Scientist: A phenylalanine with methionines nearby marks this site on the bifunctional adenosylcobalamin biosynthesis protein from Roseobacteraceae.

The target sequence is MLPNLSLVLGGAASGKSLWAENHTLNSGLEPVYLATSRIFDDEIKIKINFHKKRRDHRWLNIEADAELQSALSQLQPTQAVLIDCATMWLTNQMMDEKDLQAAQADFLNAIRTCRAPVVVVSNEVGQGIVPDNAMARTFREAQGRLNIALADQADTVVLVTAGLPLVLKGTLA

The starting minibinder, 83 residues long, is SNLTPEERREAWYERKMRMAQQLFIILLKEWGPQDEDVIDYGYRFHGLARMIYDRTKSELVKALARELMRLIEEAIERREASQ

Folding the sequences together gives this model.
């Protein structure tokens, strides 16, 4: 049985998305894929569909190009939702020039009140040197803060590296 | 409020092109073109840049949009070359 919140962390090419997909599917619940991408117009939708790999028929695909609360509040306990990913959600908030702390609080509240188990994928922030500028510093700090808050709220936290899970918090069912 | 609606729109275009470029560079440096999220955002930023390029009356904003599209196309090519 899936816990209420699972956080799946990983770096580039870690296998985190595939692992999270399988984690969600193994619940036996109706799998829901929540895309956190921004869609600007119909021509962009066509180009994104060209790039985006089609999920198999088991997944219900939904998009949250507004607040996540409205999308998540419609879900049922017979479903499990995969949010892939929190990093793209953060990028959207920054592009919209949102108050990042308020946006984070709203994100966490939407997950907390969701009736379905939630699996969130998020990128682990790299330890390499990033050129010093205000936006880069803001992004790294906000991503790190978001991952800490998600991990604190999560029942299960998994770091995926080389396609293998390392359980940081909780247990795998 | 000293700006006309058109001047506000053009300032918005410039701001978005500069922000999108900075964010895409951050994504590339943190995770590189092999990361699916980086490339997915590349397509979205490219679409935004194309839309602004087609609509802006500013030569500066056209240049910003063109440079962003070039950067994204290069990243997509690097990913495809390595697959």
């Amino acid at each position: 049985m899936l816990p209420n919140l699972s956080l799946v962390l990983g770096g580039a090419a870690s296998g985190k998305s595939l692992w999270a997909e399988n984690h969600t599917l193994n619940s036996g619940l109706e799998p829901v894929y929540l895309a956190t991408s921004r869609i600007f117009d119909d021509e962009i939708k066509i180009k994104i569909n060209f790039h985006k790999k089609r999920r198999d028929h088991r997944w219900l695909n939904i998009e949250a190009d507004a607040e996540l609360q409205s999308a998540l509040s419609q879900l049922q306990p017979t479903q499990a939702v995969l949010i892939d990913c929190a990093t793209m959600w953060l990028t959207n908030q920054m592009m919209d020039e949102k108050d990042l702390q308020a946006a984070q609080a709203d994100f966490l509240n939407a997950i907390r009140t969701c009736r379905a188990p939630v699996v969130v994928v998020s990128n682990e922030v790299g330890q390499g040197i990033v050129p010093d500028n205000a936006m880069a510093r803001t992004f790294r700090e906000a991503q790190g803060r978001l991952n800490i808050a998600l991990a604190d709220q999560a029942d299960t936290v998994v770091l995926v590296t080389a396609g293998l899970p390392l359980v940081l918090k909780g247990t795998l069912a | 409020s000293n700006l006309t609606p058109e001047e506000r729109r053009e300032a918005w275009y410039e701001r978005k092109m500069r922000m999108a470029q900075q964010l895409f560079i951050i994504l590339l440096k943190e995770w590189g073109p092999q990361d699916e999220d980086v490339i997915d955002y590349g397509y979205r930023f490219h679409g935004l840049a194309r839309m602004i390029y087609d609509r802006t009356k500013s030569e500066l904003v056209k240049a910003l949009a063109r440079e962003l599209m070039r950067l994204i196309e290069e990243a997509i090519e690097r990913r495809e070359a390595s697959q």

How do they meet?

Colleague: The binder's first helix lies across that phenylalanine, target F139, and the methionines M95 and M135. Its second helix meets target F40, M88 and several polar residues. All structures and binding changes here are computed predictions, unconfirmed by measurement.

Scientist: How would you describe the impact of K16→V with I26→K?

Colleague: Strongly negative, by prediction. In the starting design, binder K16 makes a salt bridge with target E97 and a hydrogen bond to the M95 backbone, while binder I26 rests against target M135, A136 and F139. This candidate cannot be placed reliably on the target. A charge in that greasy patch may be costly, but the two mutations can't be judged separately. The start remains the parent, meaning the best design so far.

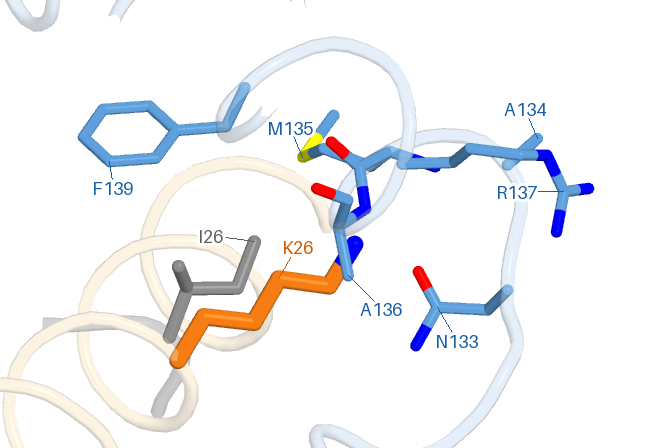
I26→K laid onto the parent's pose near target M135, A136 and F139, with the old side chain gray, the new one orange and the target's residues blue. Only one of the repeated predictions is pictured each time, with dashes for its possible hydrogen bonds; some don't hold up in repeat predictions, and the text doesn't count them.

Scientist: Does L27→Q with D37→S leave affinity intact?

Colleague: Predicted affinity actually increases. Binder Q27 keeps the leucine's contact with target F139 and adds a hydrogen bond to T91. Binder D37 sits near another acid, target D84, so a neutral serine plausibly relieves repulsion. Nearby, binder D35 and E36 gain hydrogen bonds to target N123 and S17, respectively. Either mutation could be responsible, and both carry forward.

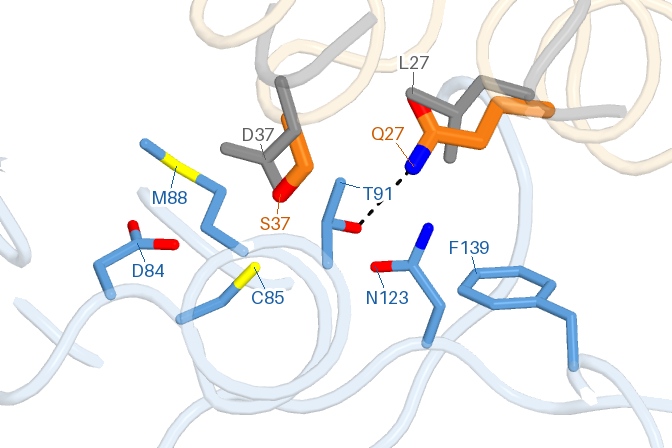
L27→Q and D37→S with target D84, T91, N123 and F139.

Scientist: Does Y41→T gain or lose affinity compared with that new parent?

Colleague: It gains predicted affinity. The tyrosine, on the second helix, lies against target M88, T91 and N92 and hydrogen-bonds to N92. Threonine only grazes M88 and T91, while binder S37 gains a hydrogen bond to target N123. Perhaps the smaller side chain lets the helix settle better. T41 joins the parent.

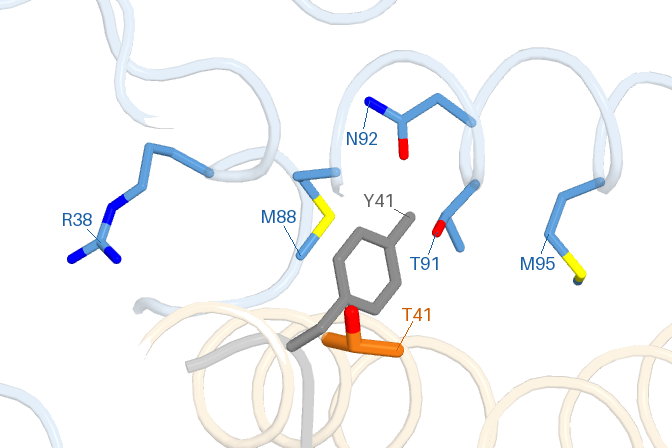
Y41→T beside target M88, T91 and N92.

Scientist: I'm deciding whether to order K16→Y. Does it bind better or worse than the parent?

Colleague: Worse; modelled binding drops. Tyrosine still touches target M95 and finds a hydrogen bond to D96, but gives up the lysine's salt bridge and backbone bond. Binder L23 also loses contact with target F139, so the bulky ring may disturb how the first helix sits. The lysine stays.

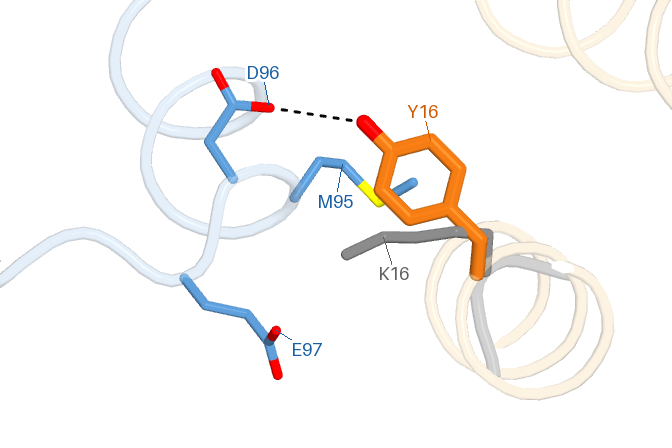
K16→Y beside target M95, D96 and E97.

Scientist: Which direction does binding move with Q27→F?

Colleague: Downward, in the prediction. The ring contacts target T87, T91 and F139, but cannot make glutamine's hydrogen bond to T91. I infer that a slimmer, polar side chain better suits this spot beside the threonine hydroxyl, and the parent keeps Q27.

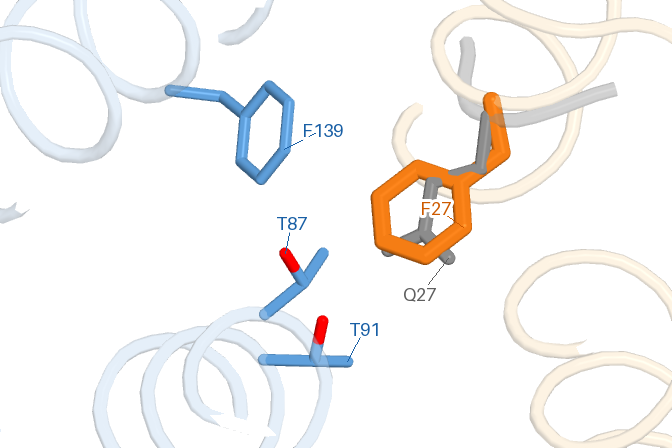
Q27→F among target T87, T91 and F139.

Scientist: What impact does R50→P have on binding?

Colleague: Negligible, the prediction suggests. The arginine's salt bridge to target E43 goes, and proline makes no lasting contact. A new bridge from binder D40 to target K52 may compensate. Proline generally strains a helix, and this candidate isn't carried forward.

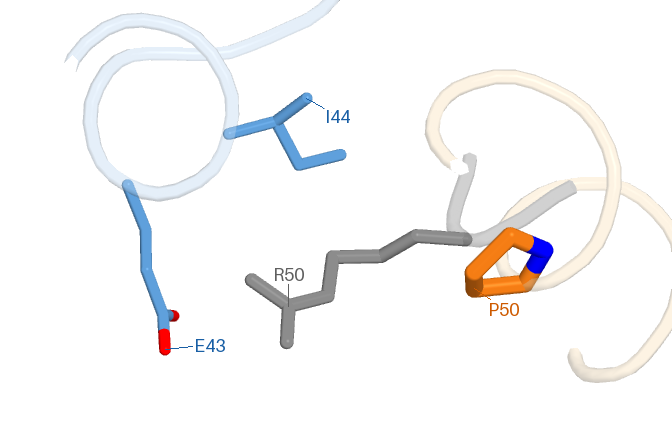
R50→P near target E43 and I44.

Scientist: Does affinity hold with Q22→F?

Colleague: No, computed affinity drops. Both side chains lie against target M135 from the first helix, so the contacts don't explain the loss. The parent is unchanged.

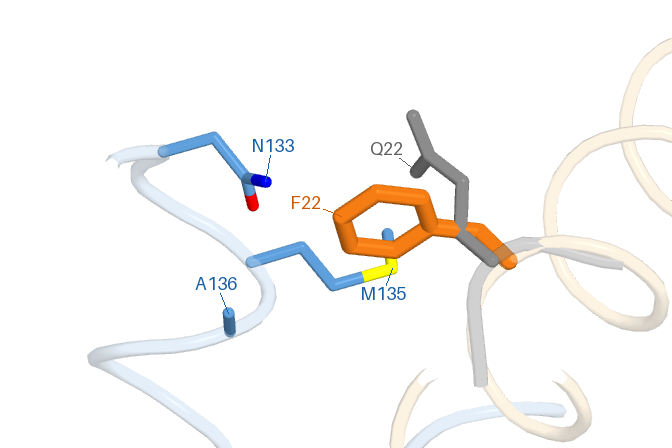
Q22→F near target N133, M135 and A136.

Scientist: Explain whether A20→I gains or loses affinity.

Colleague: It is predicted to lose a great deal. Binder A20 sits directly against target M95. Isoleucine touches it too, but binder K16 loses its packing there and binder L23 comes off target F139. There is probably room only for something small, and a branched side chain props the surfaces apart. Alanine stays.

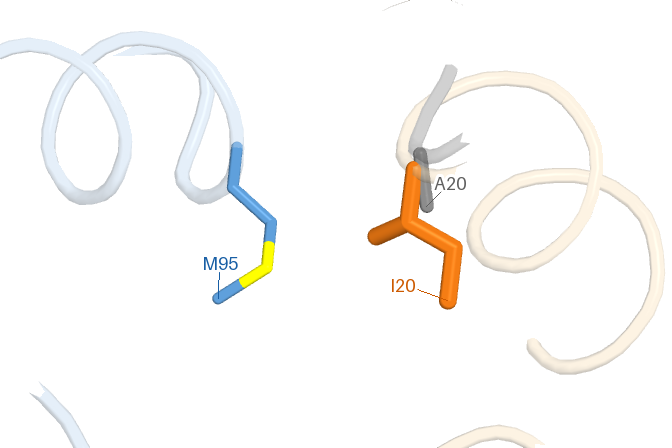
A20→I against target M95.

Scientist: If I order Q22→V, should I expect better or worse binding?

Colleague: Neither; expect about the same. Valine keeps the contact with target M135 and adds N133 and A136, while binder I26 trades target M135 for R140. Touching more residues brings no evident advantage, so glutamine remains.

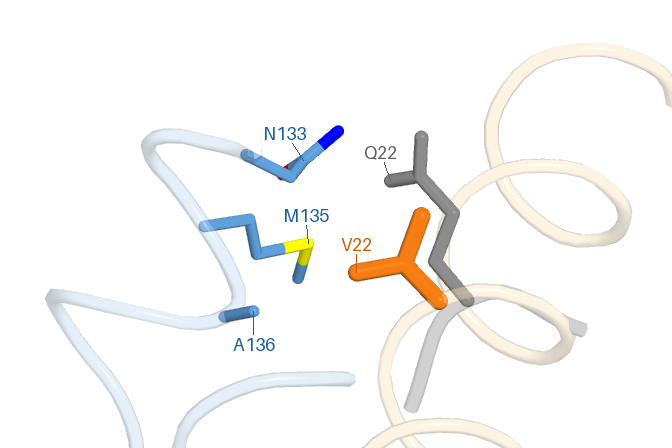
Q22→V near target N133, M135 and A136.

Scientist: Which way does binding go with E30→Y and F45→N together?

Colleague: Downward, as modelled. Binder E30 forms a salt bridge with target R140 and a hydrogen bond to the G126 backbone. Tyrosine exchanges those for packing against target V125, I129 and F139. On the second helix, binder F45 covers target T91 and M95, whereas asparagine hardly reaches M95. Either loss could matter, and neither mutation is kept.

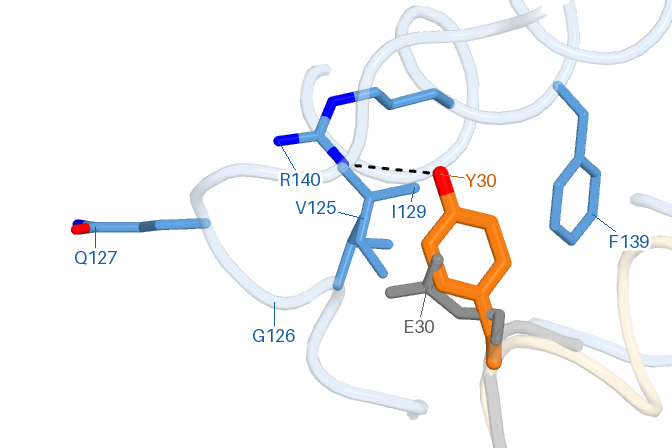
E30→Y with target V125, G126, I129, F139 and R140.

Scientist: How would you describe the effect of R79→V?

Colleague: Negligible, by prediction. This position is on the binder's third helix, and neither side chain holds a contact with the target. The parent stands.

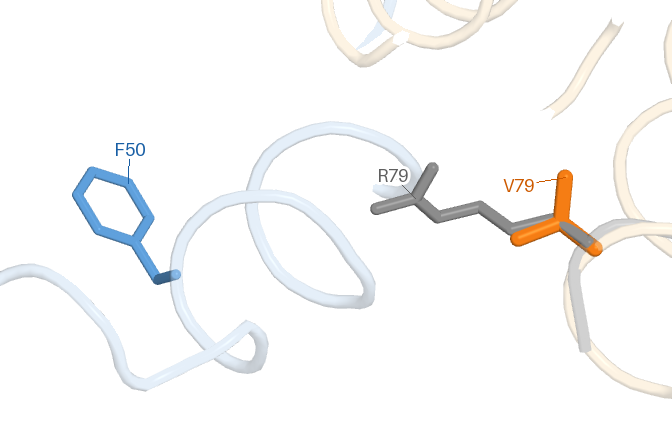
R79→V with target F50.

Scientist: And does R79→Y leave affinity intact?

Colleague: Yes, predicted affinity is intact. Tyrosine just brushes target H51, and the bridge from binder D40 to target K52 appears, apparently without net benefit. Arginine stays.

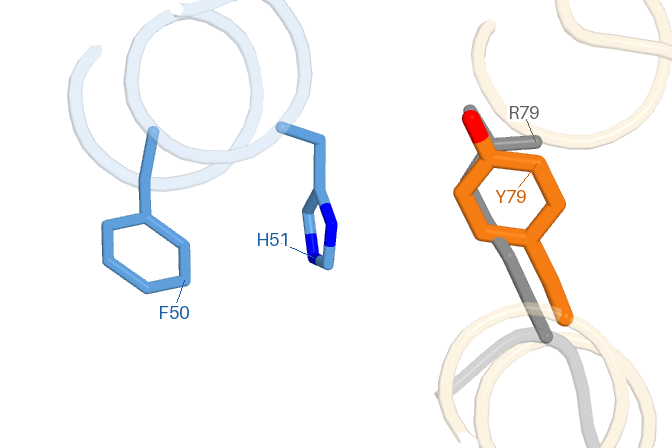
R79→Y with target F50 and H51.

Scientist: Does the W31→L candidate gain or lose against the parent?

Colleague: It loses computed affinity. At the end of the first helix, tryptophan spans target T87, N123 and F139 and hydrogen-bonds to the E124 backbone. Leucine retains only N123. It has neither the broad ring nor its NH donor, which likely accounts for the drop. The parent keeps W31.

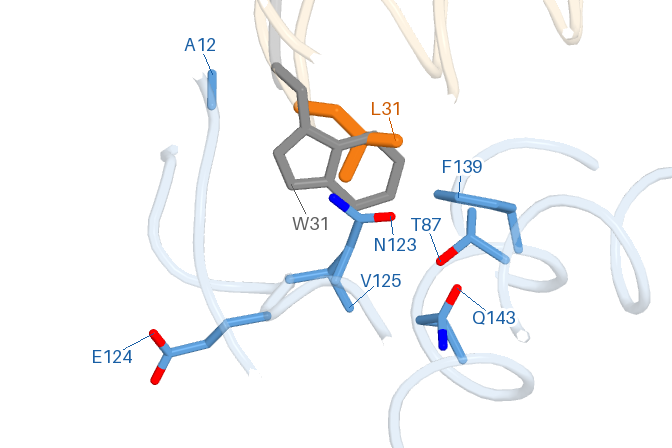
W31→L among target T87, N123, E124 and F139.

Scientist: Suppose I order L48→F. Better or worse?

Colleague: Neither, it's predicted to bind about the same. Leucine on the second helix already meets target F40. Phenylalanine reaches target M95 as well, but leucine seems to supply enough hydrophobic surface, and it remains.

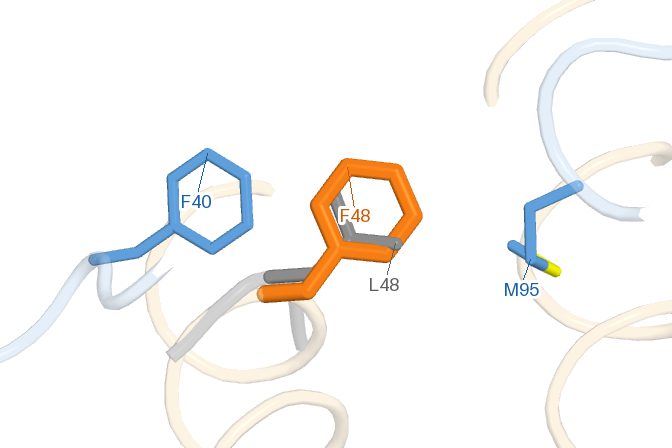
L48→F with target F40 and M95.

Scientist: Where does binding move with Y43→N?

Colleague: Nowhere; the prediction stays flat. The tyrosine leans on target K47 and H51, while asparagine has no persistent partner. That packing apparently contributes little. The parent is unchanged.

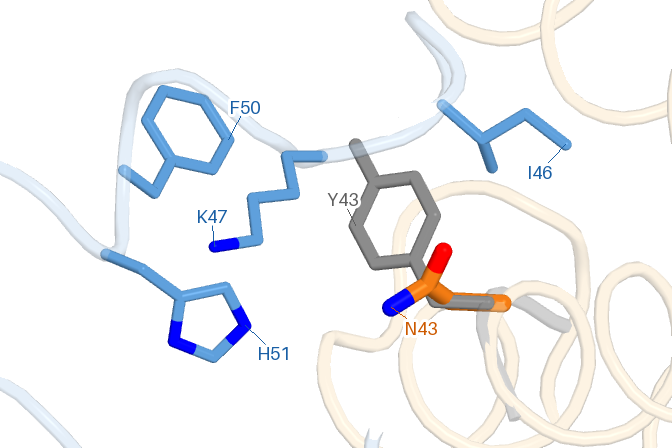
Y43→N near target K47 and H51.

Scientist: What is the impact of E36→D?

Colleague: It is expected to be negligible. Binder E36 hydrogen-bonds to target S17 but lies near the like charge of target D84. The shorter aspartate loses both the bond and that close approach, and the effects may cancel. Glutamate stays.

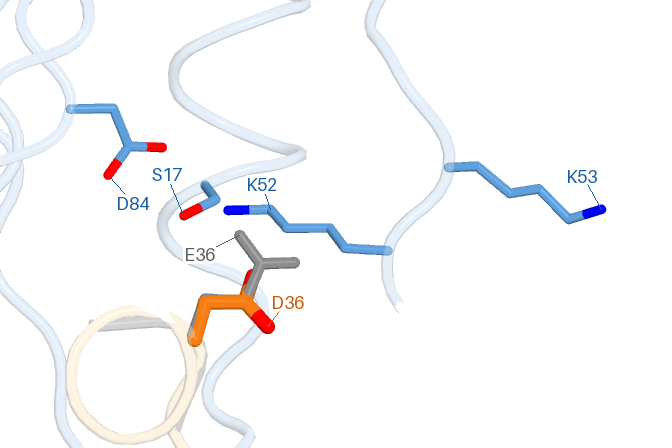
E36→D near target S17 and D84.

Scientist: Is affinity preserved with R44→M?

Colleague: It actually rises in the prediction. The arginine, on the second helix, contacts target S37, M88 and N92, with a hydrogen bond to N92. Methionine gives up N92 but lies against target S37, R38, F40 and M88, and binder D40 bridges to target K52. A flexible, uncharged chain plausibly suits a hydrophobic patch bordered by the target's positive R38. M44 joins the parent.

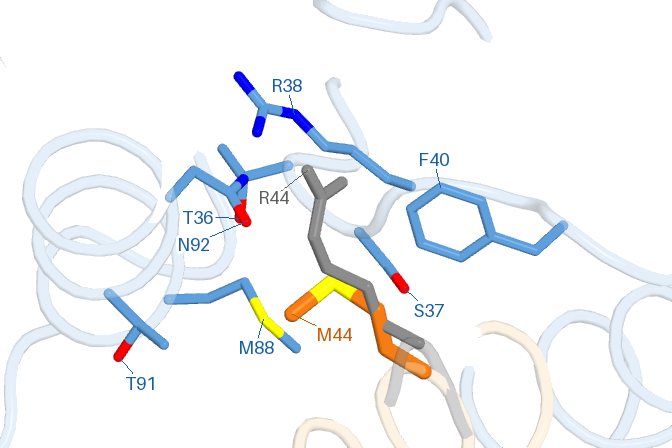
R44→M among target S37, R38, F40, M88 and N92.

Scientist: Does K16→M with L48→F gain or lose affinity against that parent?

Colleague: Neither; modelled affinity is conserved. Methionine keeps the packing against target M95 without the lysine's backbone bond or bridge to E97, and binder F48 again reaches target F40 and M95. The lysine's polar contacts may be dispensable, or the added packing may offset their loss. Neither mutation is carried forward.

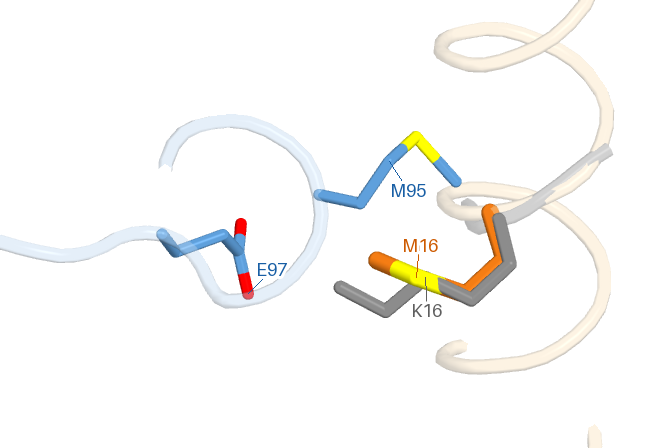
K16→M beside target M95 and E97.

Scientist: Which candidate is best overall?

Colleague: The one carrying L27→Q, D37→S, Y41→T and R44→M. It is predicted to bind far better than the start, with a confidently modelled interface.

Its sequence is SNLTPEERREAWYERKMRMAQQLFIIQLKEWGPQDESVIDTGYMFHGLARMIYDRTKSELVKALARELMRLIEEAIERREASQ

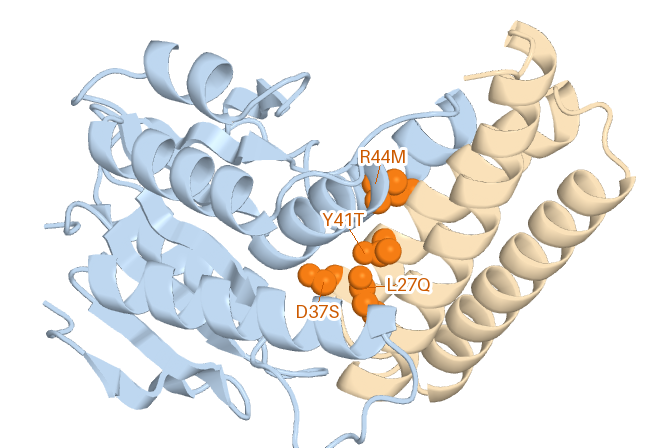
The final complex, with the target pale blue, the binder pale orange and the side chains that differ from the start as orange spheres.

Scientist: So what does this target want from a binder?

Colleague: The predictions favor a first helix fitted closely over target M95, M135 and F139, with a small alanine at binder position 20 and hydrophobic side chains at 19, 23 and 26. They favor residues that both pack and hydrogen-bond, namely glutamine at 27 and tryptophan at 31. Salt bridges surround this patch, from binder R15 and K16 to target E97, binder E30 to target R140, and binder D35 to target K16, though their individual worth is unresolved.

On the second helix, they favor threonine over tyrosine at 41 and methionine over arginine at 44, with hydrophobic residues retained at 45 and 48. A neutral serine at 37, near target D84, is favored too, though it is only assessed together with Q27.

They argue against bulk at binder position 20, the aromatic replacements at 16, 22 and 27, and shrinking 31 to leucine. The pairs K16→V with I26→K and E30→Y with F45→N are also disfavored, while the mutations at 36, 43, 50 and 79 matter little. Predicted binding here seems to depend more on a side chain's size and chemistry fitting its spot than on how many residues it touches.